# Side chains at the interface of a minibinder and an SRPBCC family protein

The target was an SRPBCC family protein from Bacteroidota.

Target sequence: MATFNSDEVIIARDPGYIFEFLADFGNFEKLMPPQVTDWKSDSESCSFNIQNMATLGMRYRSRIPNSRIDIVADGKVPFPFDLQCFIDETGTDTSRVKLQFNADLSPMLMMMASRPLGNFINILAVKLKEICEAVS

Starting binder sequence: SVRAEIAAAMERYKVEGKVKMRARFEREMAAAGGAVDEEEAEEAFERDLRIFELLAIFDLAYLLDREVDEQDLADLKAFQQAFLDLLN

A model of the two together, with the target as the first chain:
């Protein structure tokens, strides 16, 4: 299992705001790059297409208010993975967030995945900050 | 433009990478001499090809979402070459 952590981001929102945003796959779609299409979701799961490649699914494993969201691969996926979101209160209406992506990849692909998956997890964290702060 | 060169580098990488992955897989199958289930091995290989292409899409998505310069292109090419060398 390979682990990829984002840099920590400081978001000018309380933990509850960030948690509610991440706990809704309809909002989660807004974090995804333009190559993600055909997004469909309900309260527990989502599915989407990645440009001419695959249809992937995800579902919530747990949602711990104001603190943690765990998302796992759901259905037919090219490899097992999970996405964990960690939210810490750092002040009045200020939070620290880290995203962690875990993937079960062959040894050959683990080396190759370091750049694309490392970059991907950081872009998610940055977009989360931008979106959460844009209404402020 | 740097963006055009990034797109071109990614296309060359996807083509060459798949060719080299296929060649490596065939060498591994020949070395196994029939000691493996060929159908299961082929399915696993096809899955690896899909994962390779998926990861290239993520890398491209990252680069297209930001302003890029000649250093970003050089870093991409160096990373791509390192993986292609691993396949030899």
């Amino acid at each position: 299992m390979a682990t990829f952590n984002s840099d920590e981001v400081i978001i000018a929102r309380d933990p509850g705001y960030i948690f509610e945003f991440l706990a809704d796959f309809g909002n989660f779609e807004k974090l995804m790059p333009p190559q993600v299409t055909d997004w469909k979701s309900d309260s527990e799961s989502c599915s989407f297409n990645i440009q001419n490649m695959a249809t992937l699914g995800m579902r919530y494993r747990s949602r711990i208010p104001n603190s943690r969201i765990d998302i796992v691969a759901d259905g037919k996926v090219p490899f097992p993975f999970d996405l964990q979101c960690f939210i810490d209160e750092t002040g009045t209406d200020t939070s620290r967030v880290k995203l962690q992506f875990n993937a079960d990849l062959s040894p050959m692909l683990m080396m190759m995945a370091s750049r694309p998956l490392g970059n991907f997890i950081n872009i998610l964290a940055v977009k989360l900050k931008e979106i959460c702060e844009a209404v402020s | 433009s740097v963006r055009a060169e990034i797109a071109a580098a990614m296309e060359r990488y996807k083509v060459e990478g798949k060719v080299k992955m296929r060649a490596r897989f065939e060498r591994e199958m020949a070395a196994a001499g029939g000691a493996v289930d060929e159908e299961e091995a082929e399915e696993a290989f096809e899955r690896d090809l899909r994962i390779f292409e998926l990861l290239a899409i993520f890398d491209l998505a990252y680069l297209l979402d930001r302003e890029v310069d000649e250093q970003d292109l050089a870093d991409l090419k160096a990373f791509q070459q390192a993986f292609l060398d691993l396949l030899n």

All structures and binding effects described here came from computational prediction, and none was measured.

## Binder helix 2 and the target's loops

The first substitution, A61G, removed the methyl group of a binder alanine that rested on target P33. Predicted binding strength seemed level with that of the parent, meaning the best design so far. The glycine only grazed target P34 and Q35, so the methyl contact apparently mattered little. The starting design remained the parent.

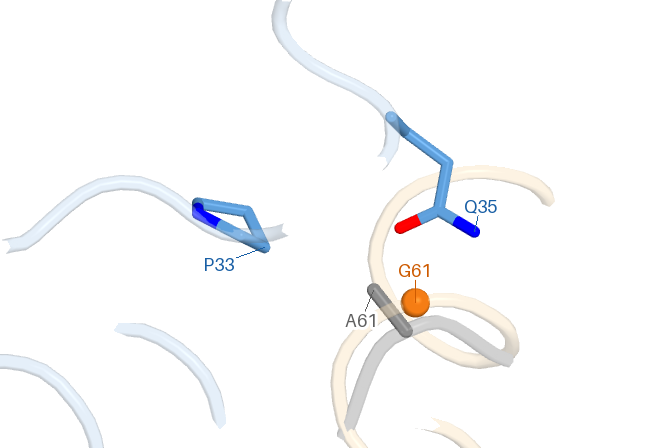
Binder A61G beside target P33 and Q35, with the old side chain in gray, the new in orange and target residues in blue. The close-ups each come from a single predicted structure, whose polar contacts are dashed; some don't hold up in repeat predictions, and the text doesn't count them.

I57L moved the branch point of a helix 2 side chain that touched target Q35, I50, Q51 and M53. With I57L, the modelled binder held the target about as firmly. Leucine reached the same residues, as might be expected from its similar size and hydrophobicity, and was not kept.

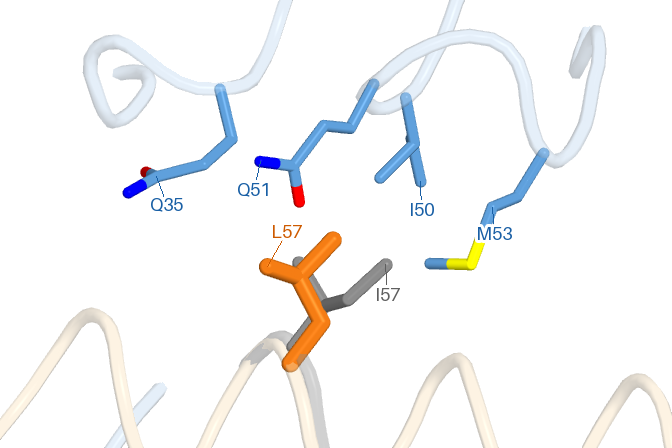
Binder I57L among target Q35, I50, Q51 and M53.

L64H replaced a helix 2 leucine that had no lasting contact with the target. The variant was predicted to keep the parent's affinity. Histidine lay against target P34, but this added contact brought no evident benefit, and the leucine stayed.

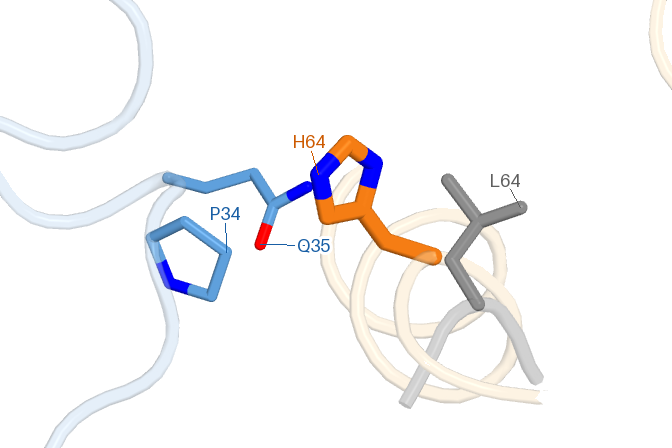
Binder L64H near target P34 and Q35.

## The target helix at M111 and R115

A82F put a large ring on binder helix 3, where alanine had just brushed target M111. Carrying A82F, the design was computed to be a weaker binder than the parent. Phenylalanine found no stable target contact, suggesting that the site offered no pocket for its bulk, and it was dropped.

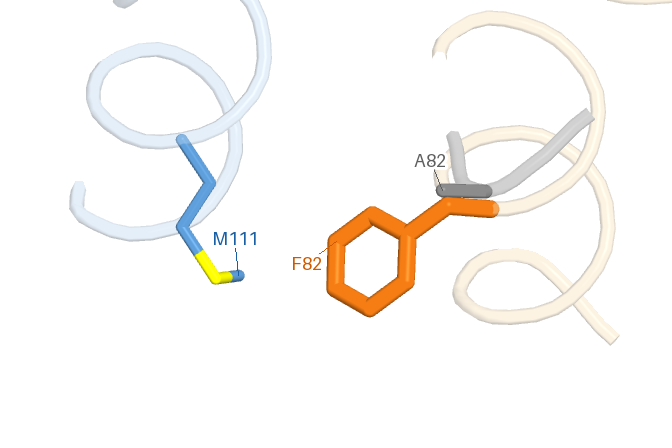
Binder A82F with target M111.

D59S removed a helix 2 carboxylate that formed a salt bridge with target R115, from a residue that also touched target P116. Predicted binding strength was lower than for the parent. Serine barely reached target P116, while binder L55 lost target P116 and binder L76 lost target R115. The charge pair may have both attracted the arginine and positioned it for packing, and D59 was retained.

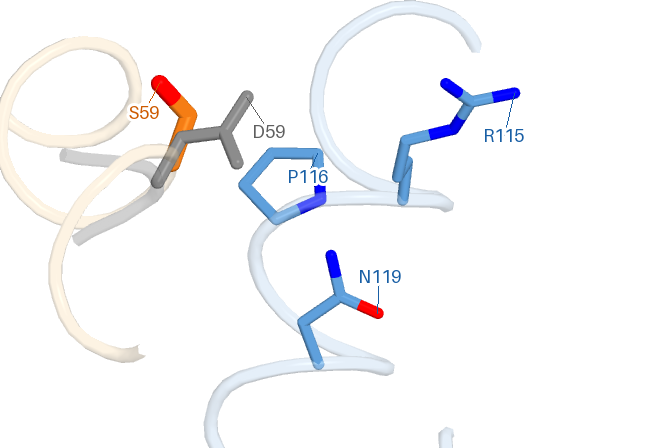
Binder D59S beside target R115, P116 and N119.

## The target's methionines

I57T placed a smaller, more polar residue where binder isoleucine met target Q35, I50, Q51 and M53. With I57T, the binder was predicted to hold the target more firmly, and this variant became the parent. Threonine kept only target M53, and binder D65 lost its salt bridge to target K127. However, binder M21 and D48 reached target M108, and D48 also hydrogen-bonded to target S106. The smaller side chain may have let the binder settle differently, with the benefit arising elsewhere.

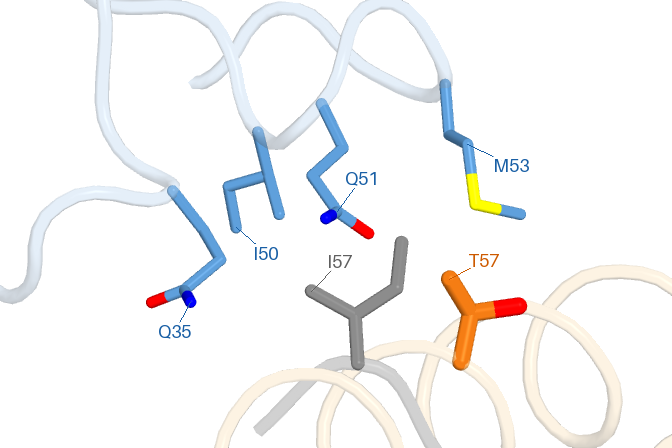
Binder I57T among target Q35, I50, Q51 and M53.

F83A stripped helix 3 of a ring that lay against target M108, M111 and M112. The variant was expected to keep roughly the parent's affinity. Alanine only skimmed target M112, but binder D59 and F79 gained target P116, and binder L86 gained target M111. Neighbouring contacts perhaps made up for the ring. The parent was unchanged.

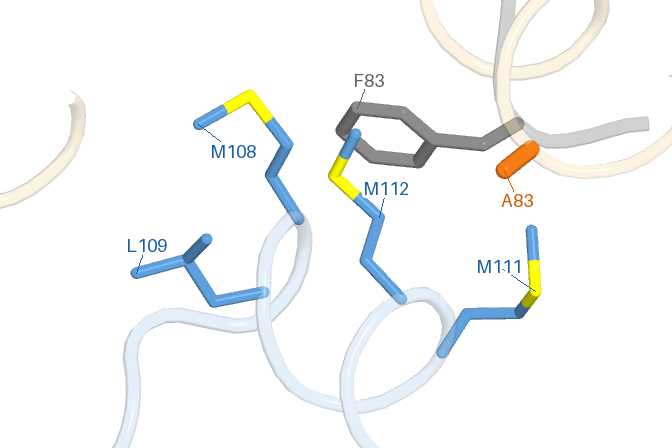
Binder F83A facing target M108, L109, M111 and M112.

F83Y added a hydroxyl to that same ring among the target methionines. Carrying F83Y, the design was predicted to be a stronger binder, and it became the parent. Tyrosine still covered target M111 and M112 and hydrogen-bonded to the backbone of target M108, a residue that binder R24 and F45 now also touched. Since removing the ring had changed little, the hydrogen bond was the likely advantage: even a hydrophobic patch can expose a polar backbone group.

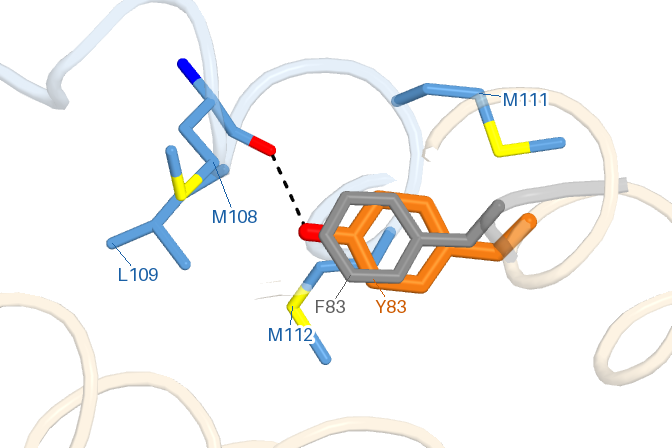
Binder F83Y facing target M108, L109, M111 and M112.

E53L exchanged a helix 2 glutamate, which leaned on target M53, for a hydrophobic residue. Computed binding strength fell far below the parent's, and the glutamate stayed. Leucine scarcely touched target M53, binder M21 and F45 left target M108, and binder D48 lost its hydrogen bond. Branched leucine may have fitted less well than flexible glutamate, although the local contacts did not explain so large an effect.

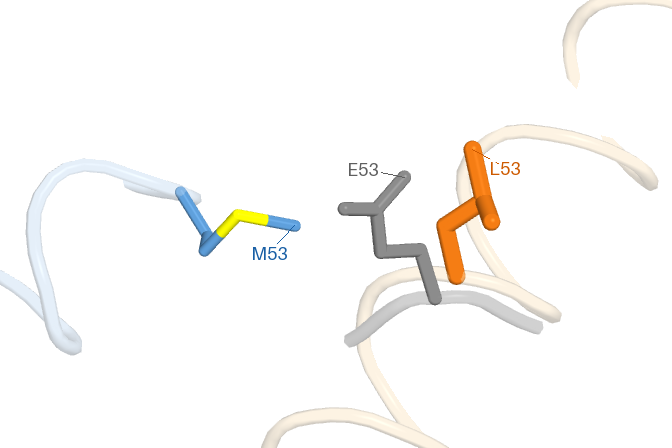
Binder E53L with target M53.

L86I reshaped a helix 3 side chain that rested on target M111. With L86I, the modelled binder held the target less firmly, so leucine was kept. Isoleucine still touched target M111, and the contacts gave no clear explanation. One possibility is that branching next to the backbone suited the helix less well.

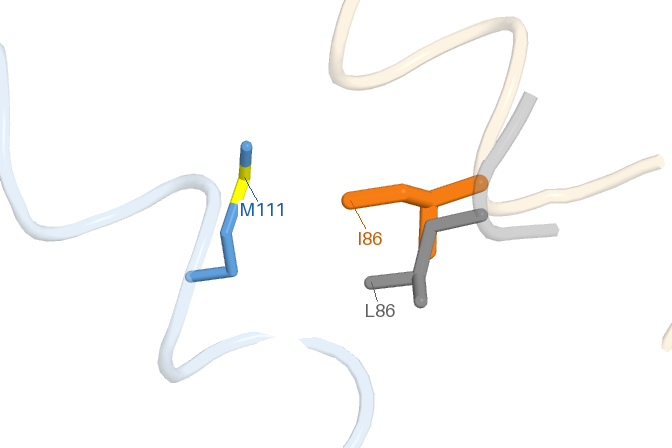
Binder L86I with target M111.

## Target residues 106 to 120 and the P78 loop

D59M and L76Q together changed two binder partners of target R115, the salt-bridging aspartate and a helix 3 leucine. The variant was predicted to lose much of its affinity and was set aside. Methionine lay against target P116, L117 and F120, while glutamine only grazed target N119. Losing the salt bridge plausibly contributed, as with D59S, but the two substitutions' shares could not be separated.

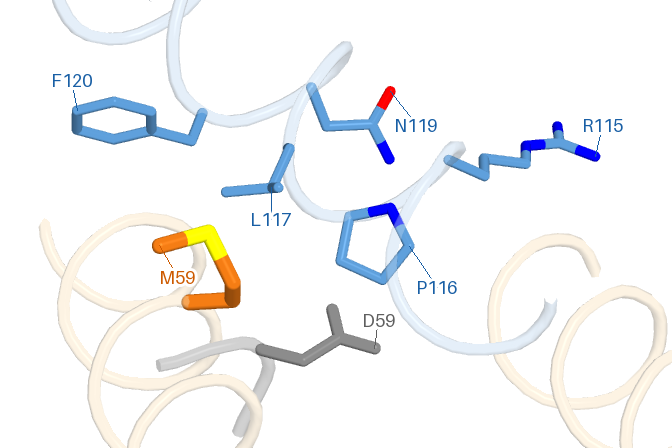
Binder D59M among target R115, P116, L117, N119 and F120.

R47K swapped one positive residue for another at a helix 2 position without persistent target contact. Carrying R47K, the design was predicted to bind much like the parent. Lysine just brushed target P78, consistent with a peripheral position, and was not adopted.

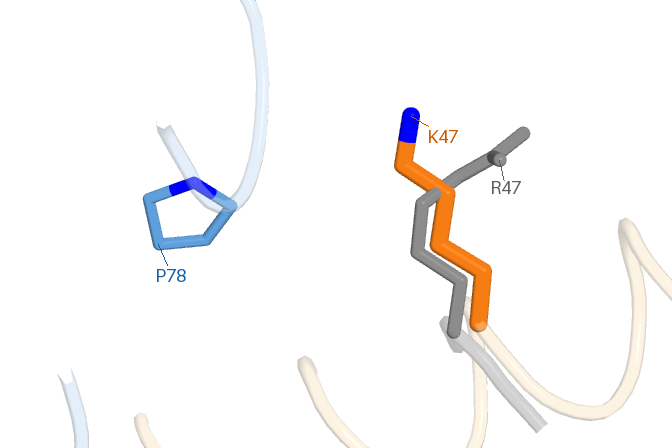
Binder R47K near target P78.

Y83L removed the binder ring that covered target M111 and M112, along with its hydroxyl bond to the target M108 backbone. Predicted binding strength was lower than for the parent, which kept its tyrosine. Leucine preserved the packing on target M111 and M112 but could not make the hydrogen bond, and binder D48 lost its bond to target S106. Hydrophobic contact alone seemed an incomplete replacement.

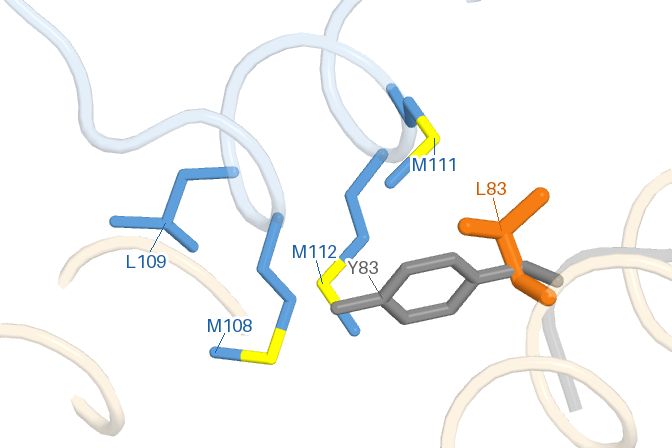
Binder Y83L facing target M108, L109, M111 and M112.

R24Y and F79L jointly altered a helix 1 arginine touching target M108 and a helix 3 phenylalanine touching target M112 and R115. With both, the modelled binder held the target far less firmly, and neither was kept. The new tyrosine reached target M108 and M111, but the leucine retained only target R115, and binder L55 lost target M112 and P116. Packing around target M112 was probably disturbed, though either substitution could have been responsible.

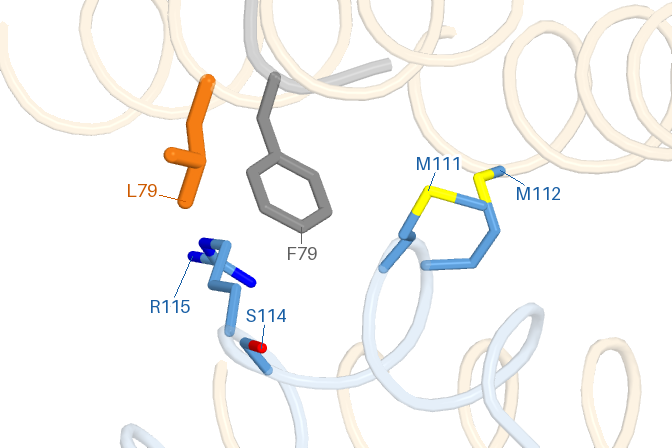
Binder F79L beside target M111, M112, S114 and R115.

Y83R put a flexible, charged chain in place of the binder tyrosine that engaged target M108, M111 and M112. The variant was expected to lose affinity and was dropped. Arginine hardly touched target M111 and M112 and did not reproduce the backbone bond. Although it can donate hydrogen bonds, its charge probably suited this methionine-rich surface poorly.

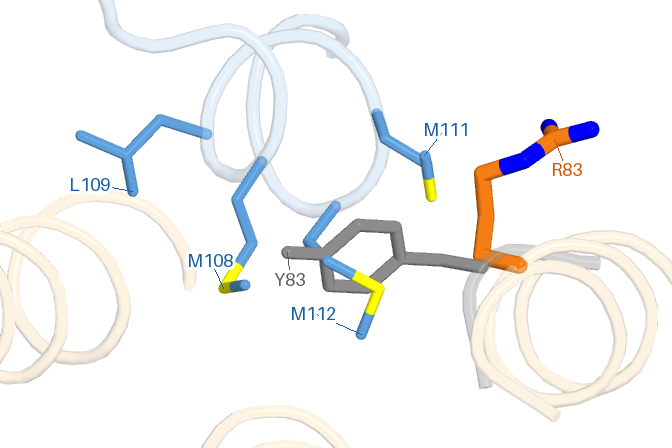
Binder Y83R facing target M108, L109, M111 and M112.

D48I replaced the helix 2 aspartate that hydrogen-bonded to target S106 and lay against target L109. Carrying D48I, the design was predicted to be a far weaker binder, so aspartate stayed. Isoleucine kept target L109 but had no polar group for the serine. Binder M21 and F45 also left target M108, and binder Y83 lost its backbone bond, suggesting that the aspartate helped align this whole region.

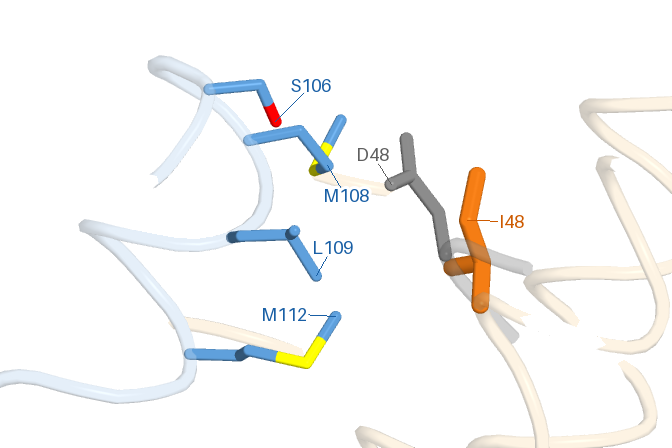
Binder D48I beside target S106, M108, L109 and M112.

## The surface between target P33 and F120

A61G was next combined with Y62L on helix 2. In the parent, the alanine touched target Q35 and the tyrosine touched target N119 and I123. Predicted binding strength was far higher, and the double variant became the parent. The glycine backbone hydrogen-bonded to target Q35, while leucine kept the tyrosine's partners and added target P33 and F120. Binder L54, T57 and F58 also gained contacts, so the smaller residues may have let the helix sit closer. A61G alone had been neutral in the starting design, but Y62L was never tried alone, so the credit belonged to the pair.

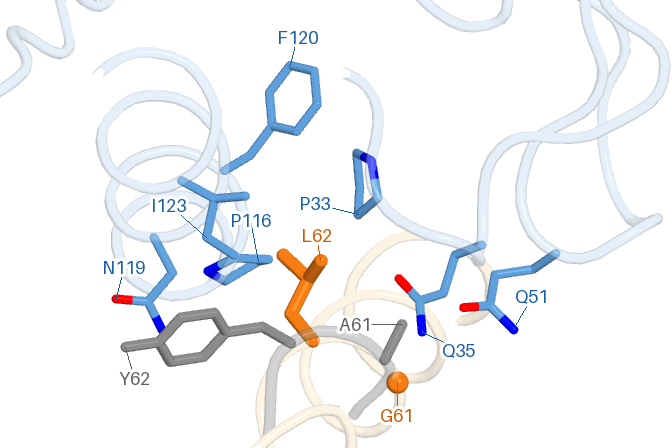
Binder Y62L and A61G among target P33, Q35, Q51, P116, N119, F120 and I123.

D48Q lengthened the binder residue that met target S106 and L109, while L62N, in the same variant, replaced the leucine lying against target P33, N119, F120 and I123. With both, the binder was predicted to hold the target less firmly, and the parent stood. Glutamine preserved the aspartate's contacts. Asparagine hydrogen-bonded to target Q35 and the target P116 backbone but packed only against target I123, and binder G61 lost its bond to target Q35. The new polar bonds may not have repaid the lost hydrophobic packing, though a cost from D48Q could not be excluded.

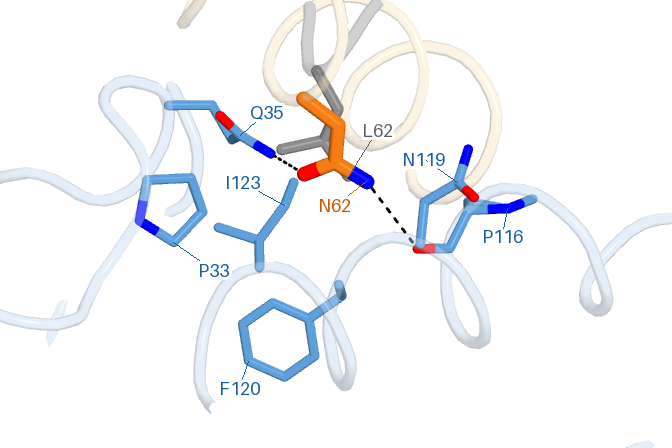
Binder L62N among target P33, Q35, P116, N119, F120 and I123.

## The whole interface

The best design carried I57T, A61G, Y62L and F83Y. It was predicted to bind far better than the start, and its interface was modelled with confidence.

Final binder sequence: SVRAEIAAAMERYKVEGKVKMRARFEREMAAAGGAVDEEEAEEAFERDLRIFELLATFDLGLLLDREVDEQDLADLKAFQQAYLDLLN

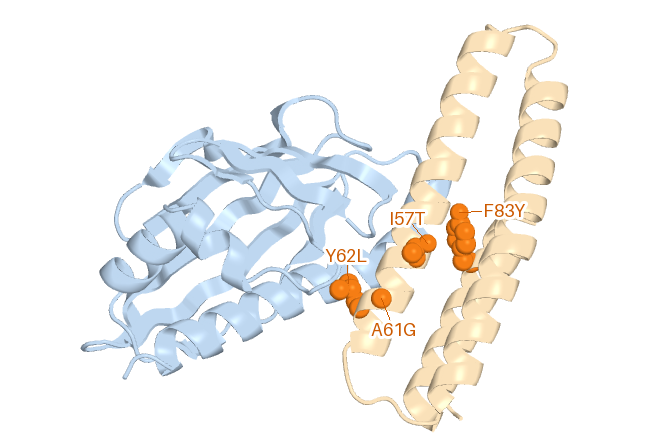
The final complex, with the target in pale blue, the binder in pale orange and side chains that differ from the start as orange spheres.

The predictions favored a hydrophobic binder face, built from I51, F52, L54, L55 and F58 on helix 2 and L76, F79 and L86 on helix 3, with a few well-placed polar groups. These were binder D48 for target S106, binder D59 for target R115, and the binder Y83 hydroxyl for the target M108 backbone. Near the target's loops they favored smaller binder residues: threonine at 57, and glycine at 61 paired with leucine at 62.

Changes at binder positions 47 and 64 made little difference. The predictions argued against removing the polar anchors, adding a ring at binder position 82, or placing isoleucine at 86. They weighed especially heavily against hydrophobic replacements for binder D48 and E53, even though both lay against hydrophobic target residues.